# Fitting an antibody to a charged, looped surface on RecO

How do you grip a surface where acidic side chains, exposed backbone and oily patches sit side by side? Charged and polar groups need partners to replace the water they lose on binding, while hydrophobic groups need a close fit. That is the problem at this site on RecO, a bacterial DNA repair protein.

The target sequence: MKYQKLIGIIINRHVVKETDRFLTIYTLEEGKISVYARGVRSVKSKRGSQLDLFSHVRFELFEKNDRRTLTSVELIDGHHNSKTTLPNISRLFQIGELVDVLTAWHDPHPEVYDLLSAALANLSRFETPEYLYRFKKKLLDILGFGLPVIPSGIEGSQAIDDYIDTLVSRPLRAKINL

The starting binder, an antibody Fv: VH: EVQLQQSGPVLVKPGASVKISCKASGYTFTSSAMHWVRQSNGKSLEWIGRIVPRFGRTSYKHNFKDKASLTVDKSSSTAYMELHSLTSEDSAVYYCARSPLGYWGQGTTLTVSS VL: QAVVTQESALTTSPGETVTLTCRSSTGAIAATHSPNWVQEKPDHLFTGLIAGTSIKLPGVPARFSGSLIGDKAALTITGAQTEDEAIYFCALRYRRHLVFGGGTKLTVL

Modelled complex:
């Protein structure tokens, strides 16, 4: 049994019971981990508002057997500025999905954390299709998947998406929703 | 292309220590953890431990905690494993492998003669 | 300590579909165990095939796929080829630690 302090970004979440969630957090220290959060869906939960998708958090967990349970959270940045337009919301979901599907659990890539953190902090300032294309290129490079020779622009963006699809054996859901 | 080049075979007497190197190229060395694995007679694989090069942070299988020491030299993109107090049971082929185990070194044969 | 169990040997023929399995002594394998599949060919040539249950690693042929089936992790080869004759290891993550299975010798005749 052990308490642990981590820093990370919430990239996915799943409803459990009436008030609980499993959070997928990409952490600096431990890579992608699953954390059980009790009571965060209750009507007036203050912890629930700190644990929205794409929140940058410092948190503490208690580990027993195979379960990590959230014990405290400090919100560093909610990225609210990036959640004000539909294009930015779509890009947030695409970024989160890419990190989630392309990384293994408990496999730390500190430079993925750095890239994800920087991308979310700057998303509202760089509202071009080229921003997401550059994110994908950097992510693939950091993870060691190699890069096809791709011309810049929208045609290159489609080619890189097709390449990513070969790695995960399915179309990514987020790129369809807008 | 990702490559992990390990140091050559080693023959030592019981009680010695050895240091095996794993030089990485073709990727950003700090971007991934490095695992160490051995394959002994009987063909089973044993995970020894891992190191996260950016922080030098290590994790070991319990039975290797006092046997192995993992380090890195970021300036040369090289991971090291030092093995202590060697016995004949430590004779094996030792591998480095980049997380998530896609790329492996060629192996280093360690022979501990009695 | 956790024990990871695999079939000791399997035989298939070219063009057939074969499924290798991996079991944990601690119970059902979940996504958080991040099952890895590694191929060993003659002369100690190790290559990673699958990570994170189903992520295909660079250069891995399309015929290889990974999944969870029931309580087990699975590696499926759809249309096996003679060059797929090898030893296949499963590795499971228990937090920061890895545990390898005993390996499955696949013969393709």
């Amino acid at each position: 049994m052990k308490y642990q302090k981590l820093i990370g970004i919430i990239i996915n979440r799943h409803v459990v019971k009436e008030t609980d969630r499993f959070l997928t957090i990409y952490t600096l220290e431990e890579g992608k981990i699953s954390v059980y959060a009790r009571g965060v869906r209750s009507v007036k939960s203050k912890r629930g508002s700190q644990l929205d998708l794409f929140s940058h958090v410092r948190f503490e967990l208690f580990e027993k057997n195979d379960r990590r349970t959230l014990t405290s959270v400090e919100l560093i940045d909610g990225h609210h500025n990036s959640k004000t337009t539909l294009p930015n919301i779509s890009r947030l979901f695409q970024i989160g999905e890419l990190v989630d599907v392309l990384t293994a659990w408990h496999d730390p890539h500190p430079e993925v954390y750095d890239l994800l953190s920087a991308a979310l902090a700057n998303l509202s300032r760089f509202e071009t299709p080229e921003y997401l294309y550059r994110f994908k290129k950097k992510l693939l490079d950091i993870l060691g998947f190699g890069l096809p020779v791709i011309p810049s622009g929208i045609e290159g963006s489609q080619a890189i998406d097709d390449y990513i699809d070969t790695l995960v054996s399915r179309p990514l859901r987020a790129k369809i929703n807008l | 292309e990702v490559q992990l080049q390990q140091s050559g075979p080693v023959l030592v007497k019981p009680g010695a220590s050895v240091k095996i190197s794993c030089k990485a190229s073709g990727y950003t060395f700090t971007s991934s953890a490095m695992h160490w694995v051995r394959q002994s007679n009987g063909k089973s694989l044993e995970w020894i431990g891992r190191i996260v090069p950016r922080f030098g942070r290590t994790s070991y299988k319990h039975n290797f905690k006092d046997k192995a020491s993992l380090t890195v030299d970021k300036s040369s993109s090289t991971a090291y494993m030092e093995l202590h107090s060697l016995t004949s049971e430590d004779s094996a082929v030792y591998y480095c492998a980049r997380s998530p185990l896609g790329y492996w070194g060629q192996g280093t044969t360690l022979t501990v003669s009695s | 300590q956790a024990v990871v169990t695999q079939e000791s040997a399997l035989t298939t023929s070219p063009g057939e579909t074969v499924t290798l399995t991996c079991r944990s002594s601690t119970g059902a394998i979940a996504a958080t165990h991040s099952p890895n599949w590694v191929q060993e060919k003659p002369d100690h040539l190790f290559t990673g095939l699958i990570a994170g249950t189903s992520i295909k690693l660079p250069g891995v042929p399309a015929r290889f796929s990974g999944s969870l089936i029931g309580d087990k992790a699975a590696l499926t080869i759809t249309g096996a080829q003679t060059e797929d004759e090898a030893i296949y290891f499963c590795a499971l993550r228990y937090r920061r630690h890895l545990v390898f299975g005993g390996g499955t010798k696949l013969t393709v005749l």

Every structure and effect here is computed rather than measured, with outcomes resting on how a predictive model rates the interface. Numbering runs sequentially along each chain. Antibody residues are marked heavy-chain or light-chain, and their contact partners belong to RecO. Each variant is built on the best design so far, the parent sequence.

## Heavy-chain Ser99→Lys

Heavy-chain Ser99, in CDR-H3, hydrogen-bonds to RecO's Asp107. What does a lysine here do to the strength of the complex?

Prediction: It weakens it greatly.

The variant has no reliable pose, so its contacts cannot be read. Lysine could in principle pair with aspartate, but it may be too long for a space that suits serine.

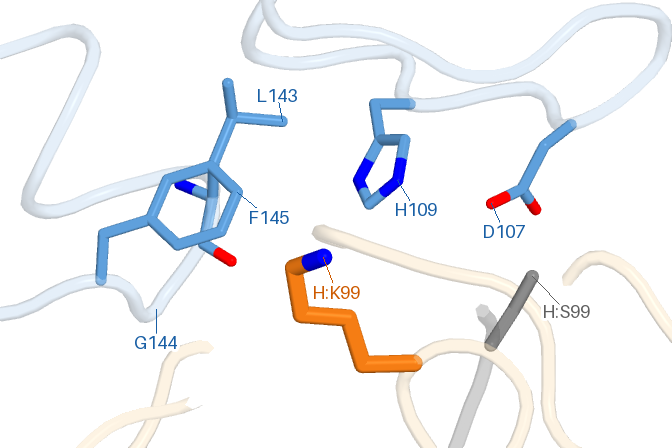
Heavy-chain Ser99→Lys near RecO's Asp107 and His109, with the old side chain gray, the new one orange and target residues blue. Only one of the repeated predictions is pictured each time, with dashes for its possible hydrogen bonds; only those that persist from model to model count as bonds in the text.

## Heavy-chain Thr28→Arg, Phe55→Arg and Pro100→Lys; light-chain Arg95→Ser

Heavy-chain Thr28 grazes Glu111, heavy-chain Phe55 rests against Leu28 and Pro110, and heavy-chain Pro100 just reaches Asp107. Light-chain Arg95 pairs with Glu63 and contacts Asp66 and His106, but also lies against positively charged Arg68. Which should bind more tightly, this variant or the parent sequence?

Prediction: The variant, which becomes the parent sequence.

All three heavy-chain mutations form salt bridges: position 28 with Glu111 and Asp141, position 55 with Glu29, and position 100 with Asp107. Light-chain Ser95 hydrogen-bonds to Glu63 and Asp66. Better charge matching is the likely reason, though this variant alone cannot assign the credit.

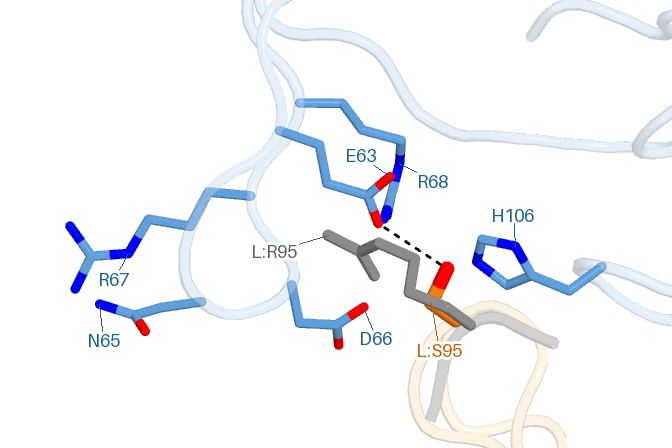
Light-chain Arg95→Ser beside RecO's Glu63, Asp66 and Arg68.

## Heavy-chain Ser32→Asp, Ala33→Tyr and Arg50→His; light-chain Thr32→Gln

Heavy-chain Ser32 brushes His109 and Ile142, and heavy-chain Ala33 brushes Pro108. Heavy-chain Arg50 engages Glu30, Pro108 and the His106 backbone, while light-chain Thr32 leans on Trp105. If we mutate all four, do we lose affinity?

Prediction: Yes, affinity falls sharply.

Heavy-chain Tyr33 gains a hydrogen bond to Asp107, but heavy-chain His50 holds no lasting contact and light-chain Gln32 hardly meets Trp105. Those losses, plus a new negative charge facing an acidic surface, probably outweigh the gain.

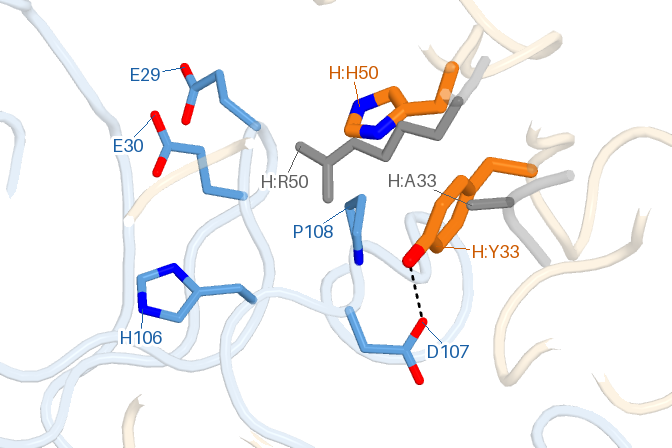
Heavy-chain Ala33→Tyr and Arg50→His with RecO's Glu30, His106, Asp107 and Pro108.

## Heavy-chain Arg28→Pro

Heavy-chain Arg28, in CDR-H1, forms salt bridges with Glu111 and Asp141. Does proline bring stronger binding?

Prediction: No, binding weakens.

Proline makes no persistent contact with RecO. Losing the salt bridges is the simplest explanation, although its ring may also constrain the loop.

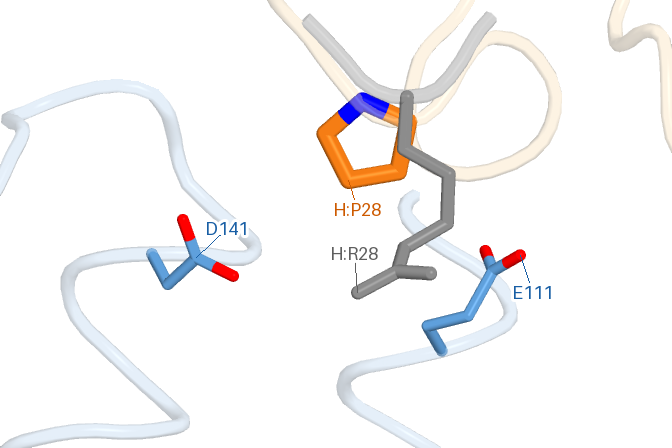
Heavy-chain Arg28→Pro opposite RecO's Glu111 and Asp141.

## Heavy-chain Arg57→Gln, Arg98→Thr and Ser99→Asn; light-chain Ser95→His

Heavy-chain Arg57 pairs with Glu29 and Glu30. Heavy-chain Arg98 skims Leu143 and Gly144, and heavy-chain Ser99 now only skims Asp107 and His109. Light-chain Ser95 hydrogen-bonds to Glu63 and Asp66. What do these mutations do to the complex?

Prediction: They weaken it severely.

Heavy-chain Asn99 hydrogen-bonds to Asp107 and His109, and light-chain His95 keeps both acidic partners. However, the salt bridges from heavy-chain position 57 vanish, along with those from heavy-chain Arg50, Arg55 and Lys100. The added hydrogen bonds seem a poor trade for that network, though no single mutation can be blamed.

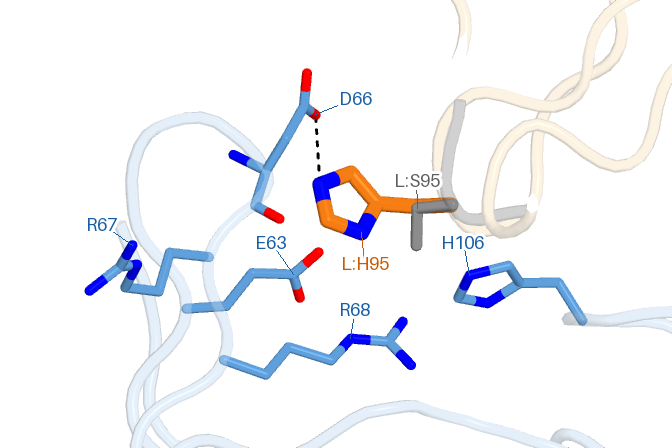
Light-chain Ser95→His among RecO's Glu63, Asp66 and Arg68.

## Heavy-chain Arg28→Lys

This mutation keeps the positive charge that heavy-chain Arg28 offers Glu111 and Asp141. Which should bind more tightly, the lysine variant or the parent sequence?

Prediction: Neither; they look equivalent, and arginine stays.

Lysine lies against Glu111 and forms a salt bridge with it, but lacks the link to Asp141. Set beside the proline result, this suggests that a positive charge near Glu111 matters more than reaching both acids.

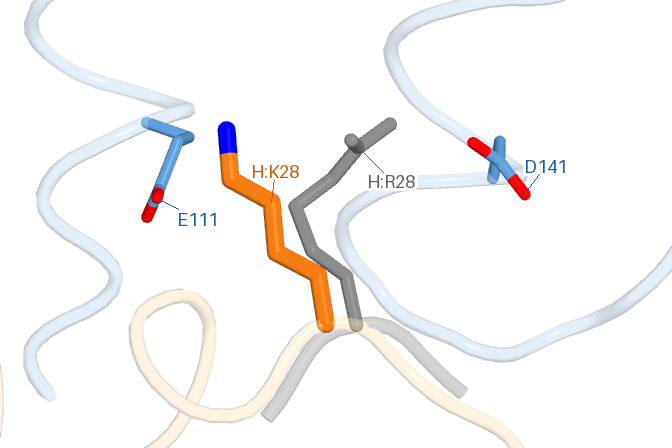
Heavy-chain Arg28→Lys with RecO's Glu111 and Asp141.

## Light-chain Thr32→Gly

Light-chain Thr32, in CDR-L1, sits against Trp105. If we remove its side chain, do we lose affinity?

Prediction: Yes, affinity falls.

Glycine scarcely touches the tryptophan, and heavy-chain Lys100 trades Asp107 and His109 for the Leu143 backbone. Threonine probably supplies a packing surface and helps hold the surrounding interface in register.

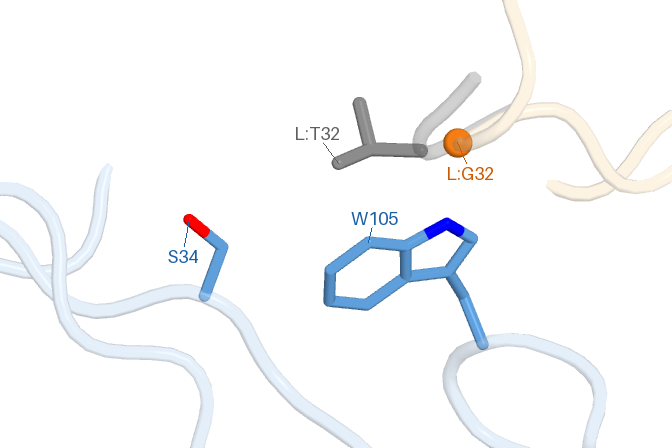
Light-chain Thr32→Gly near RecO's Trp105 and Ser34.

## Heavy-chain Arg55→Phe and Lys100→Pro; light-chain Ser95→Arg

Heavy-chain Arg55 pairs with Glu29, heavy-chain Lys100 engages Asp107 and His109, and light-chain Ser95 bonds to Glu63 and Asp66. Does restoring their starting residues bring stronger binding?

Prediction: No; binding roughly matches the parent sequence, which is kept.

Heavy-chain Phe55 returns to Leu28 and Pro110, heavy-chain Pro100 grazes Asp107, and light-chain Arg95 pairs with Glu63. This variant differs from the start only by heavy-chain Thr28→Arg, so that mutation appears sufficient for the earlier gain.

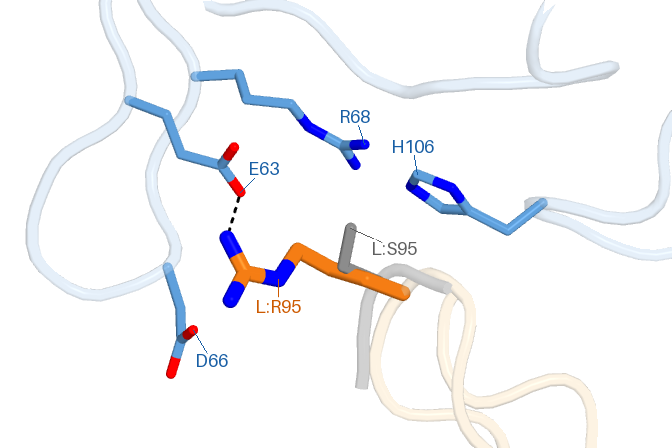
Light-chain Ser95→Arg beside RecO's Glu63, Arg68 and His106.

## Light-chain Ser95→Thr

Light-chain Ser95, in CDR-L3, hydrogen-bonds to Glu63 and, through its backbone, to Asp66. What does threonine do to the strength of the complex?

Prediction: It strengthens it, and the mutation is carried forward.

Threonine nestles against Glu63 and hydrogen-bonds to Asp66. Its extra methyl group likely adds packing while preserving a hydroxyl for this acidic patch.

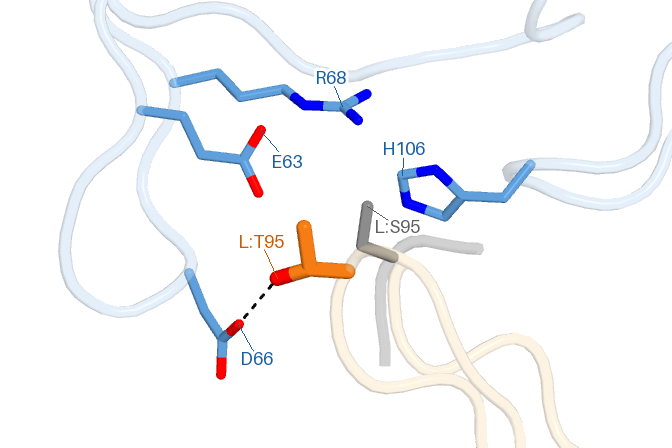
Light-chain Ser95→Thr with RecO's Glu63 and Asp66.

## Light-chain Lys56→Asp

Light-chain Lys56, in CDR-L2, shares a backbone-to-backbone hydrogen bond with Leu167. Which should bind more tightly, the aspartate variant or the parent sequence?

Prediction: The parent sequence, by a wide margin.

No dependable pose emerges, and a backbone bond alone does not explain such sensitivity to the side chain. Reversing the charge may repel this acidic site or reshape the loop.

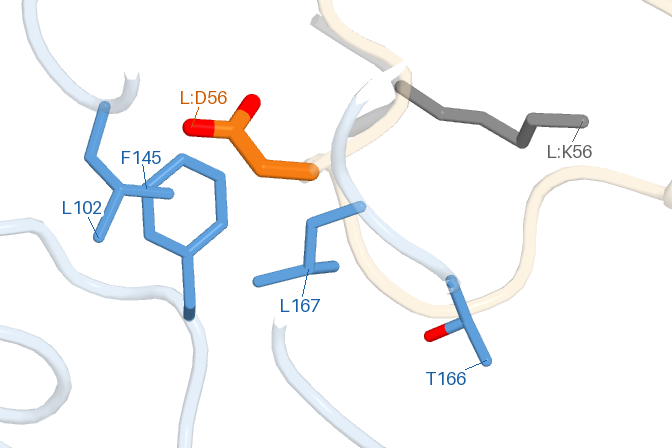
Light-chain Lys56→Asp, laid onto the parent's pose, near RecO's Thr166 and Leu167.

## Light-chain Ile55→Leu

Light-chain Ile55 packs against Leu102, Thr103 and Phe145. If we swap it for its isomer leucine, do we lose affinity?

Prediction: No, we gain it, and leucine joins the parent sequence.

Leucine keeps Leu102 and reaches Leu167 in place of the other partners. Branching farther from the backbone may fit this hydrophobic patch better. Elsewhere, heavy-chain Ser31 gains contacts with Glu111 and Ile142, which could also contribute.

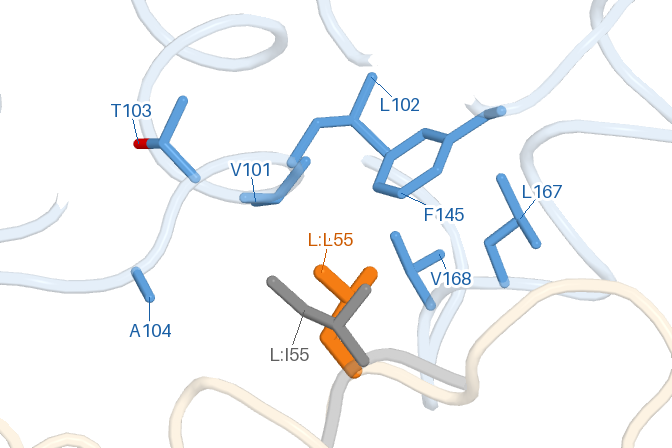
Light-chain Ile55→Leu among RecO's Leu102, Phe145 and Leu167.

## Light-chain Pro58→Phe

Light-chain Pro58 rests on Phe145 and Leu167 in the same patch. Does a larger, aromatic side chain bring stronger binding?

Prediction: No, binding weakens.

Phenylalanine meets Phe145 but loses Leu167, and heavy-chain Ser31 gives up its recent gains. The compact proline ring probably fits better and may steady the loop.

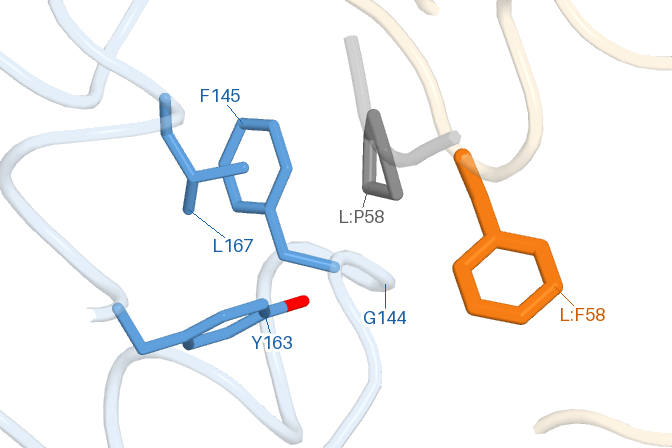
Light-chain Pro58→Phe near RecO's Phe145, Tyr163 and Leu167.

## Heavy-chain Arg54→Tyr; light-chain Ala31→Gly and Arg93→Ser

Heavy-chain Arg54, in CDR-H2, lies on Pro110 and pairs with Asp114. Light-chain Ala31 bonds to Trp105 through its backbone, and light-chain Arg93 leans on Asp107. What do these mutations do to the complex?

Prediction: They strengthen it, and all three are carried forward.

Heavy-chain Tyr54 covers Pro110 and Glu111 while hydrogen-bonding to Asp114. Light-chain Gly31 keeps the backbone bond, and light-chain Ser93 only brushes Trp105 and His106. Tyrosine's combination of ring and hydroxyl plausibly helps, as might a new contact between light-chain Tyr94 and Asp66, but the contributions cannot be separated.

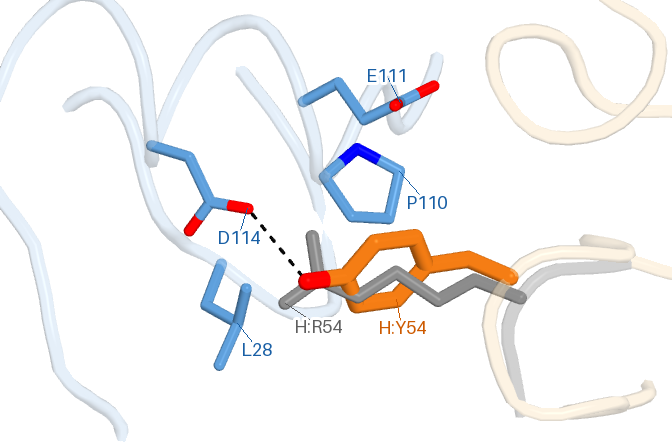
Heavy-chain Arg54→Tyr with RecO's Pro110, Glu111 and Asp114.

## Light-chain Leu55→Arg

Light-chain Leu55 touches the hydrophobic side chains of Leu102 and Leu167. Which should bind more tightly, the arginine variant or the parent sequence?

Prediction: The parent sequence, by far.

Arginine retains Leu102 and hydrogen-bonds to the backbones of Val101 and Thr103, but packing on Leu167 is lost. Those bonds probably cannot repay the cost of putting a charge in an oily patch.

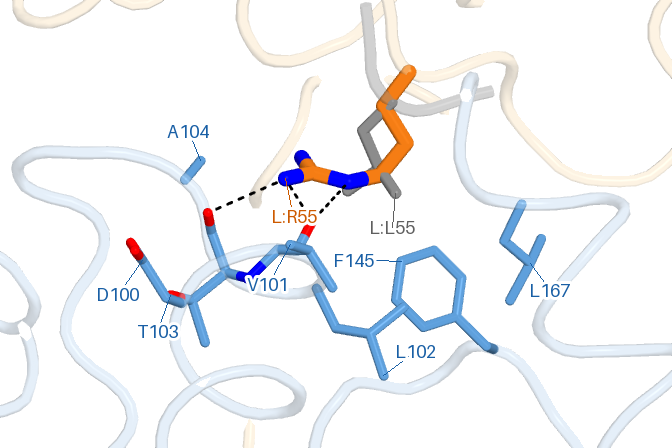
Light-chain Leu55→Arg beside RecO's Val101, Leu102, Thr103 and Leu167.

## Heavy-chain Ser32→Lys

Heavy-chain Ser32 makes only glancing contact with His109, Ile142 and Leu143. If we put lysine there, do we lose affinity?

Prediction: Yes, affinity drops steeply.

Lysine bonds to the backbones of Ile142 and Leu143, but heavy-chain Thr30, Ser31 and Tyr54 each lose contacts, with either Glu111 or Ile142. The long side chain seems to push its neighbours out of position.

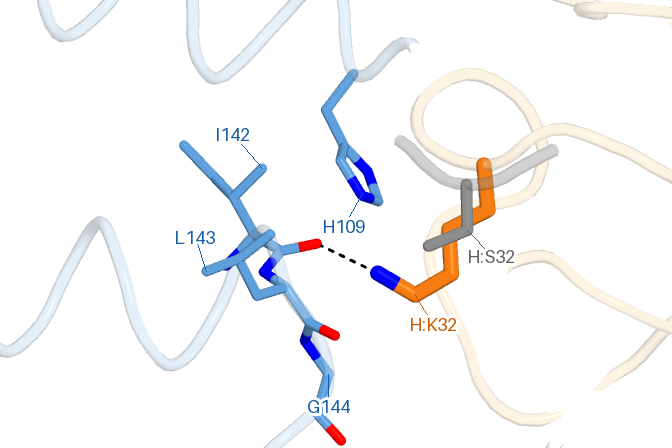
Heavy-chain Ser32→Lys among RecO's His109, Ile142 and Leu143.

## Light-chain Gly52→Leu

Light-chain Gly52, in CDR-L2, just reaches Ala104. Does adding a leucine side chain bring stronger binding?

Prediction: No, binding weakens.

Leucine finds Val101, but light-chain Thr32 loses its backbone bond to His106, and light-chain Ser34 no longer packs against Trp105. Glycine may leave the room this target loop needs to settle against the antibody.

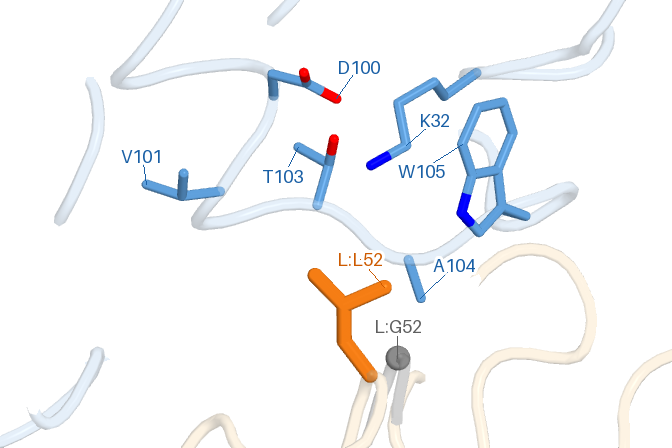
Light-chain Gly52→Leu near RecO's Val101, Ala104 and Trp105.

## The resulting design

The best design combines heavy-chain Thr28→Arg, Arg54→Tyr, Phe55→Arg and Pro100→Lys with light-chain Ala31→Gly, Ile55→Leu, Arg93→Ser and Arg95→Thr. It is predicted to bind far better than the start, with a confidently modelled interface.

Its sequence: VH: EVQLQQSGPVLVKPGASVKISCKASGYRFTSSAMHWVRQSNGKSLEWIGRIVPYRGRTSYKHNFKDKASLTVDKSSSTAYMELHSLTSEDSAVYYCARSKLGYWGQGTTLTVSS VL: QAVVTQESALTTSPGETVTLTCRSSTGAIAGTHSPNWVQEKPDHLFTGLIAGTSLKLPGVPARFSGSLIGDKAALTITGAQTEDEAIYFCALSYTRHLVFGGGTKLTVL

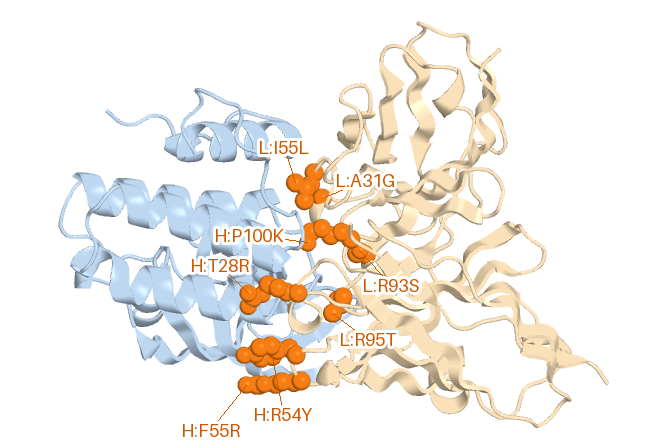
The whole final complex, with RecO pale blue, the antibody pale orange and side chains that differ from the start as orange spheres.

## What RecO wants from a binder

The predictions favor positive charges placed where they can reach RecO's acids. The clearest case is heavy-chain position 28, where arginine or lysine pairs with Glu111. Heavy-chain Arg55, Arg57 and Lys100 add salt bridges to Glu29, Glu30 and Asp107, and heavy-chain Arg50 holds the His106 backbone. None of these four is tested alone, and heavy-chain positions 55 and 100 tolerate phenylalanine and proline in one combination.

On the hydrophobic patch of Leu102, Phe145 and Leu167, the predictions favor shape over size, with light-chain Leu55 and Pro58. Where packing and polar groups mix, they favor side chains that offer both: light-chain Thr32 at Trp105, light-chain Thr95 at Glu63 and Asp66, and, less certainly, heavy-chain Tyr54 at Pro110 and Asp114.

They argue against arginine at light-chain position 55, aspartate at light-chain position 56, and stripping away the side chain that meets Trp105. They also favor keeping heavy-chain Ser32 and Ser99 and light-chain Gly52 small, since a larger residue can gain a contact of its own while costing its neighbours theirs.